The target was a bacterial Ni/Fe hydrogenase.

Target sequence: MNVALIGSGNAFFMDEGAGLYAGKYLKENYDFAPAIDIVDGGTLGFRLMPLLQEYDYVLIANTSSRDAIDAGTIEVLDAQTLIDQAGLKKTANEVEIAEMLQICSMARHCADVTLVSIVPLDIVSVQVDLTPTLKSAWSRYIETILGELARRGIIASPKAGRVTLETIIDIFAHPSIEHGRGF

Starting minibinder sequence: GKEIIKILKTIKSFPVNVGGEKVRVLVIANIPVLSDWTIDQIMEKFFKAKKEVNKVAEEIIKAYN

Computed backbone of the complex, before any changes:
Amino acid sequence: MNVALIGSGNAFFMDEGAGLYAGKYLKENYDFAPAIDIVDGGTLGFRLMPLLQEYDYVLIANTSSRDAIDAGTIEVLDAQTLIDQAGLKKTANEVEIAEMLQICSMARHCADVTLVSIVPLDIVSVQVDLTPTLKSAWSRYIETILGELARRGIIASPKAGRVTLETIIDIFAHPSIEHGRGF
Amino acid sequence: GKEIIKILKTIKSFPVNVGGEKVRVLVIANIPVLSDWTIDQIMEKFFKAKKEVNKVAEEIIKAYN
């Protein structure tokens, strides 16, 4: 079974980077059995289609822009639920994911998808960081992602040594040739 | 012959003011997929419909806000 974890978002707009940080954080801090691919999805768009066709299971970590939901709340959605809710409360990113899932359902192969979203507090400030609110929710966000992987038989083991969330964010703020765009 | 094998949809949802009340409007286009379409053709038709939905949404927003 081929599995991808896709970190998605835009690190330049505060909390909108949370999914990207989750992907990198998991890559730096955990080993997975069986092995998975951890992918920098950026803001996704059309890039999602080839990923859905390549893998059997895809977990997408991103942010949600749902109104009237407390920042730091974590949602777990399957593909059909996201498609059914596309016109109600979803970000442009989530609407695009739902659209790609609809199109992919017409292909011979399409990955099963879980979306793990955290509700942001600030997605308008131009800053590579997370609000204190999202930082306080971080361990729950990571645990939720790991739990969904475990439901699919993918067991995470912590690596020796811990790379902090602050170090992960700094990688995106100060990209190097070694790390590319943080991955 | 060619058959409709699936109906896809693209939706734009937005609030408008109608008579001082905030109402949520959905603009929906249905895309009937024919049995002989490739994935590339499906994507082309889908995004054409999406562009049209967005245009209609912009017209409604201008008319009510």

Every structure and binding outcome described here was computed, and none was measured.

F46->N on the binder lowered predicted binding relative to the starting design, which served as the first template. The mutation replaced an aromatic ring in the binder's helix with a small polar amide. Neither design had a reliably modelled position on the target, so no contact could account for the drop.

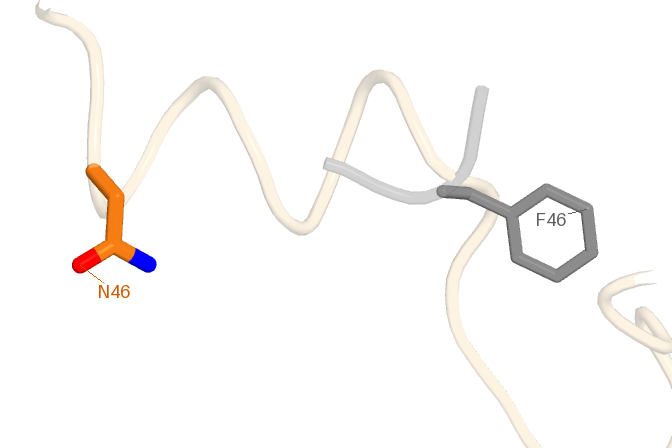
F46->N is overlaid on the candidate's pose, with the old side chain gray and the new one orange, and no target residue (blue in these close-ups) near enough to draw. Throughout, dashed lines are the polar contacts of just the one model drawn; the text counts only contacts that most of the models share.

For L8->D, the computed outcome was negative against the template. A hydrophobic residue in the binder's first strand became a charged one, but the docking was uncertain both before and after, leaving the cause open.

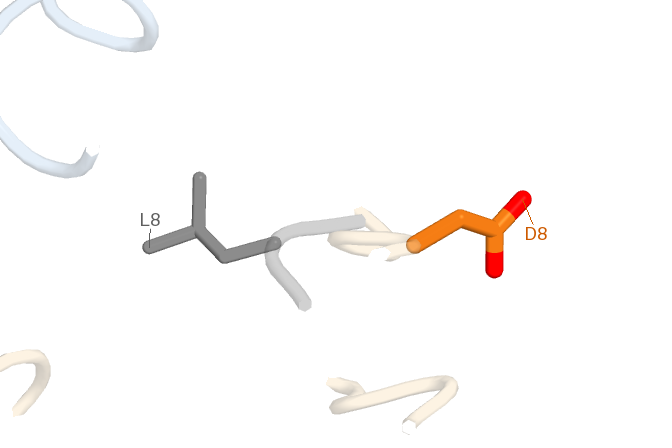
L8->D is overlaid on the candidate's pose, with no target residue in range.

The L26->H candidate was predicted to bind about as well as the template. Placing a polar ring in the second strand left the binder still without a convincing pose, and the starting design was retained.

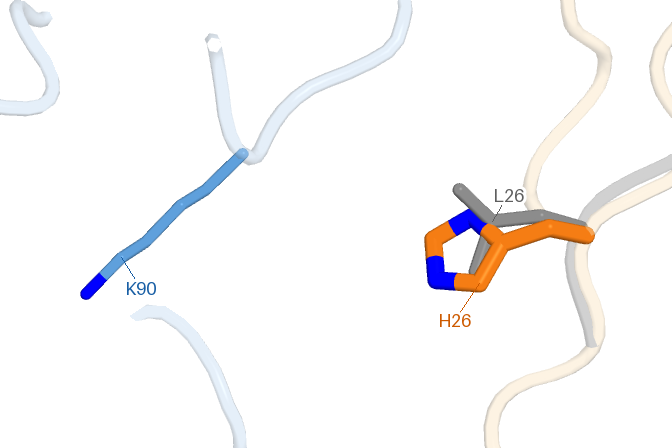
L26->H is overlaid on the candidate's pose, near target K90.

The predicted outcome of I39->F was a large gain in binding. With isoleucine at this helix position the binder had found no dependable pose; with phenylalanine it settled, the ring resting against target I103, M106 and A107. A broad, flat side chain probably covered this hydrophobic patch better than a smaller branched one. This candidate became the template.

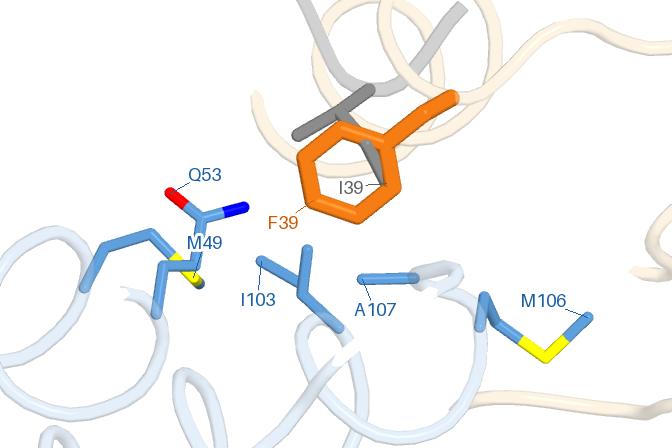
I39->F is shown with target M49, Q53, I103, M106 and A107.

F46->Q on the binder sent predicted binding sharply down. In the new template, binder F46 lay against target E99 and I103, and with glutamine the pose became unreliable. A flexible amide was presumably a poor substitute for a ring covering nonpolar surface.

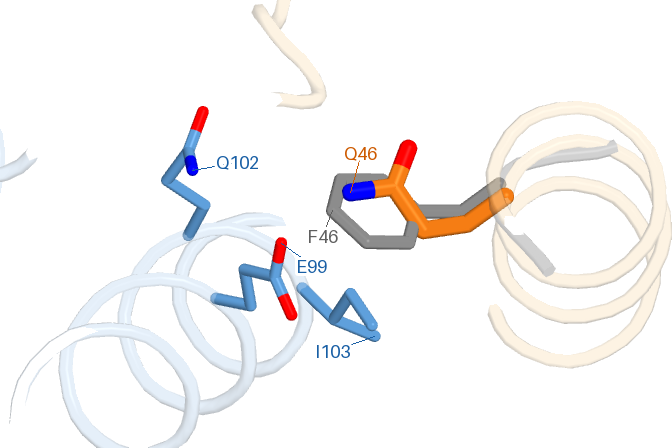
F46->Q is laid onto the template's pose beside target E99, Q102 and I103.

Computed against the template, F46->Y was strongly negative for binding. Tyrosine kept the ring that had met target E99 and I103 and added only a hydroxyl, yet the model could no longer place the binder with confidence. The site may have lacked room for that group, or a partner to offset the cost of burying it.

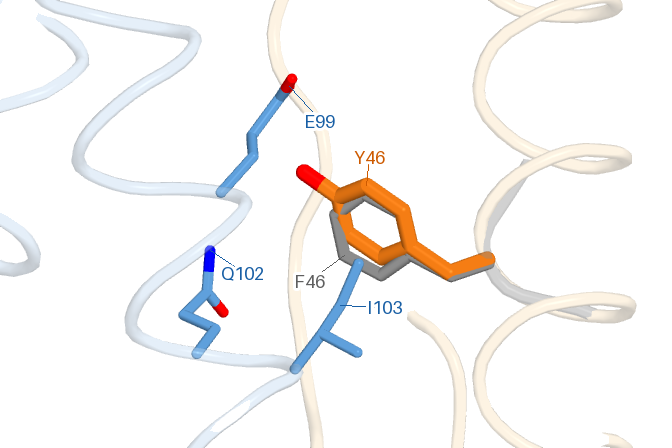
F46->Y is laid onto the template's pose beside target E99, Q102 and I103.

The F39->S candidate proved highly detrimental to modelled binding. Small, polar serine could hardly replace the ring's packing against target I103, M106 and A107, and no clear pose survived. Together with the earlier isoleucine, this suggested that the position needed both bulk and hydrophobicity.

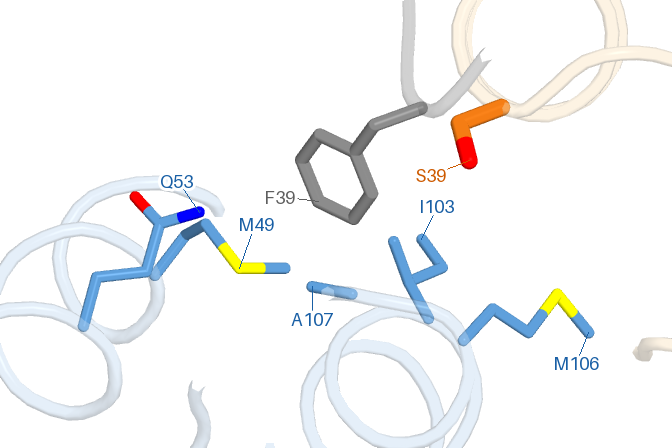
F39->S is shown with target M49, Q53, I103, M106 and A107.

I5->D brought a large predicted loss of binding. Binder I5, in the first strand, had leaned on target M106, whereas the aspartate candidate did not dock convincingly. A charge beside methionine was likely unfavorable, and aspartate, a poor strand former, may also have unsettled the binder itself.

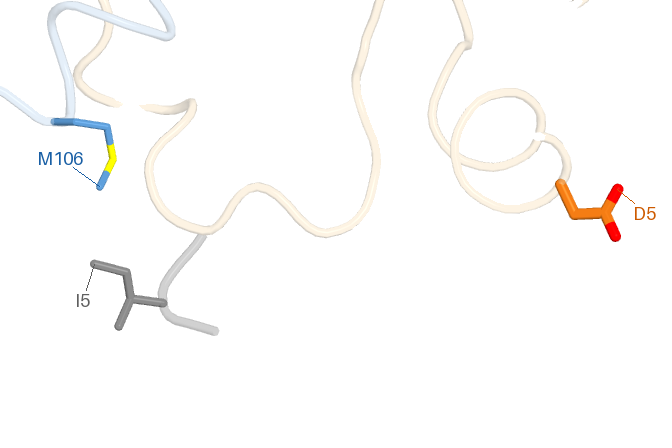
I5->D is laid onto the template's pose beside target M106.

K9->A on the binder left predicted binding flat. This strand residue hydrogen-bonded to target Q102 through its backbone, so alanine kept the bond, and the lysine side chain appeared dispensable. Binder M43 and F46 also picked up contacts with the target's own F46, without an overall benefit. The template kept K9.

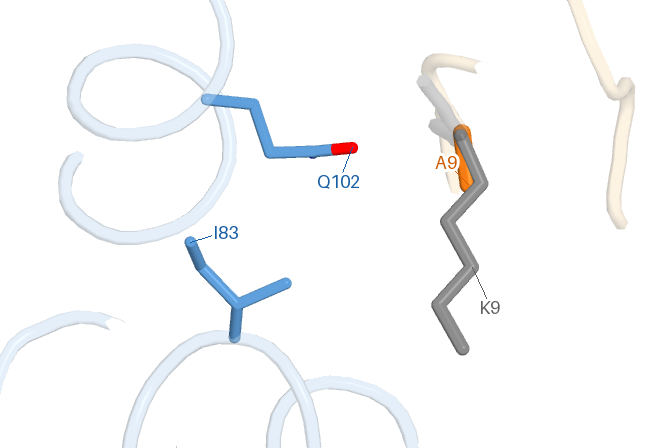
K9->A is shown with target I83 and Q102.

For V33->Y, the computed result was much worse than the template's. Binder V33, in the second strand, had only grazed target M106, but tyrosine there left the whole pose in doubt. A light contact evidently did not guarantee spare room, and the larger side chain may have crowded the interface or the binder's fold.

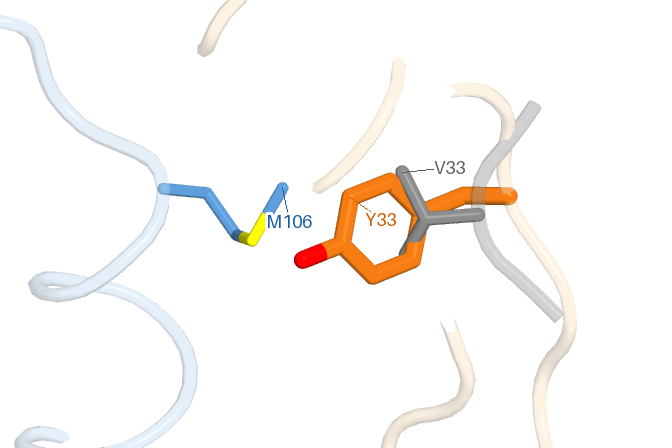
V33->Y is laid onto the template's pose beside target M106.

The F46->L candidate was judged severely detrimental to predicted binding. Leucine preserved the hydrophobic character of the residue facing target E99 and I103, yet the binder lost its well-defined placement. Hydrophobicity alone seemed insufficient, pointing to a need for the ring's reach and flat shape.

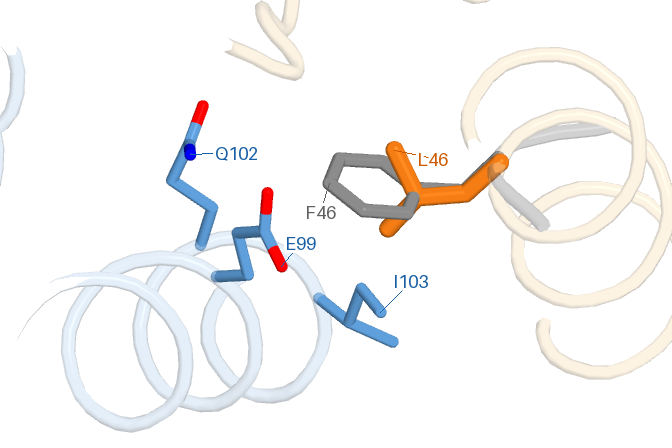
F46->L is laid onto the template's pose beside target E99, Q102 and I103.

The modelled outcome of M43->I was a gain in binding. Methionine at this helix position had touched target I103, while isoleucine packed against target F46 instead. A stiffer, branched side chain may have fitted more neatly between the helix and the target, although the exchange of partners did not establish that. The mutation joined F39 in the template.

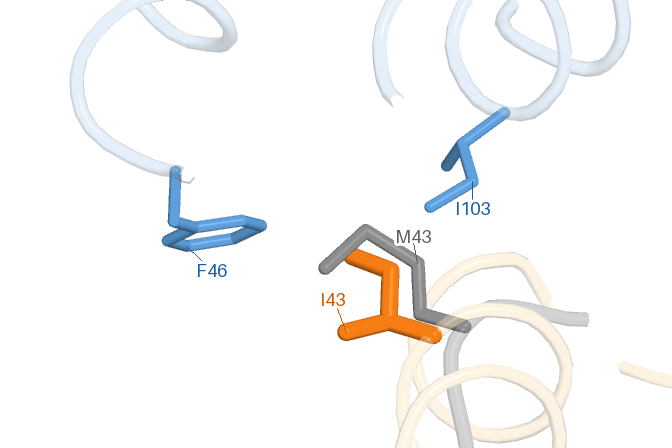
M43->I is shown with target F46 and I103.

L8->I on the binder raised predicted binding. Leucine had packed only against target Q102, whereas isoleucine also reached I103 and M106. Isoleucine branches close to the backbone and favors strands, which may have helped seat this segment along the target helix.

Elsewhere, binder K6 gained a hydrogen bond to target S105, the backbone of binder I11 bonded to target E99, and binder L26 met target G87. In exchange, binder I5, I43 and F47 lost their respective contacts with target M106, F46 and M100. The benefit therefore seemed to involve a broad readjustment, and this candidate became the template.

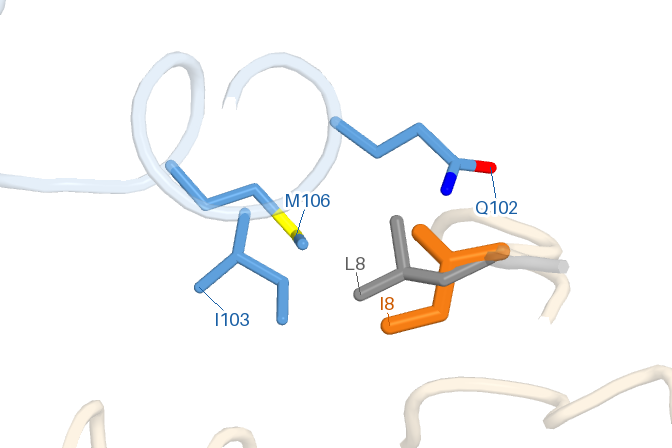
L8->I is shown with target Q102, I103 and M106.

V33->T was computed to be strongly negative for binding. Valine by now packed properly against target M106, but threonine, similar in shape with a hydroxyl replacing a methyl, only brushed it. Binder I8 lost target I103 and M106, and binder I42 lost target I103, although binder I5 regained M106. Taken with the tyrosine result, this implied a preference for a compact, wholly nonpolar residue.

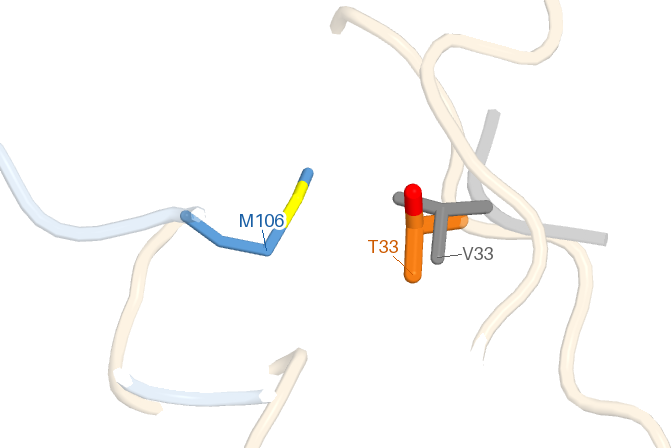
V33->T is shown with target M106.

For the F46->H candidate, the predicted verdict was very detrimental. Histidine still packed against target E99 and I103 and even hydrogen-bonded to E99, but it lost the target's F46, and the pose shifted. In the binder's first strand, I8, K9 and I11 found new contacts with target E99, V95 and A92, respectively. However, the bonds from binder K6 to target S105 and binder K9 to target Q102 disappeared, as did the packing of binder I8 on target M106. The new hydrogen bond apparently could not compensate for a smaller, more polar ring and a displaced strand.

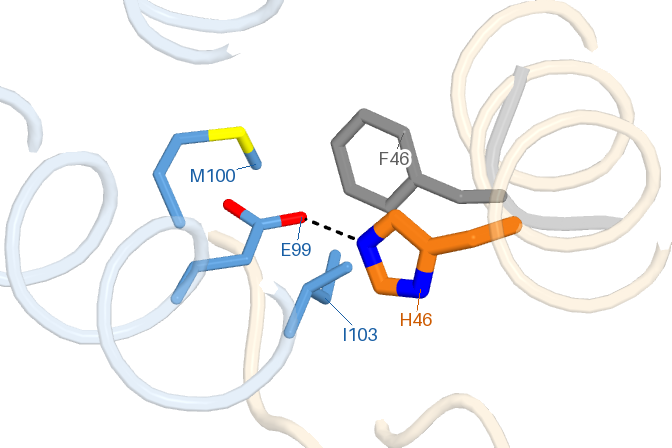
F46->H is overlaid on the candidate's pose, with target E99, M100 and I103.

Q41->E produced no real change in predicted binding. Neither glutamine nor glutamate at this helix position made lasting contact with the target, which probably explained why the added charge mattered so little. The template kept Q41.

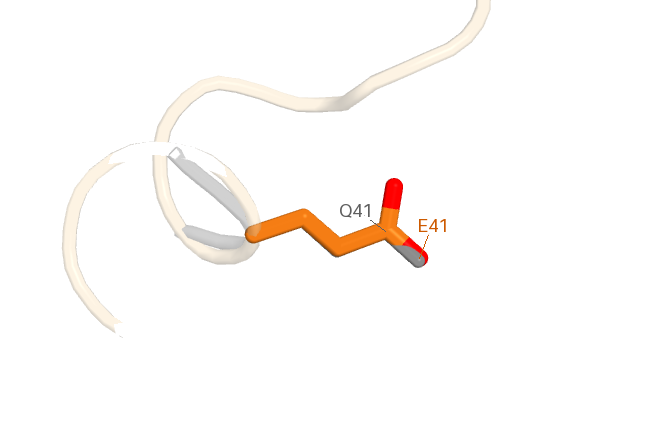
Q41->E is shown with no target residue close enough to draw.

The best design overall carried I39->F, M43->I and L8->I. It was predicted to bind far better than the starting design, and its interface was modelled with confidence.

Final minibinder sequence: GKEIIKIIKTIKSFPVNVGGEKVRVLVIANIPVLSDWTFDQIIEKFFKAKKEVNKVAEEIIKAYN

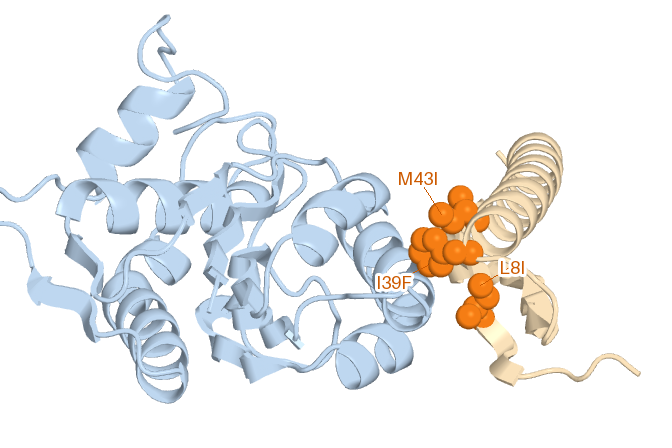
The final complex is shown with the target pale blue, the binder pale orange, and side chains that differ from the start as orange spheres.

The predictions favored a binder that covered the target's hydrophobic patch at I103, M106, A107 and F46 with closely fitting nonpolar side chains. In the binder's helix, that meant phenylalanine at both 39 and 46, supported by I42 and F47. Isoleucine was preferred to methionine at 43, although its direct contact did not persist. In the strands, the predictions favored isoleucine at 8 and a small, nonpolar valine at 33, while binder I11 and L26 extended the packing toward target G87.

Polar contacts bordered that core. The backbones of binder K9 and I11 bonded to target Q102 and E99, and binder K6 bonded to target S105. Target E99 also formed a hydrogen bond with binder T10 and a salt bridge with binder K50, though the roles of those side chains went untested.

Binder positions 9 and 41 tolerated the mutations tried. The predictions argued against aspartate at 5, a small polar residue at 39, extra bulk or polarity at 33, and every replacement tried for binder F46, even those as similar as tyrosine and leucine.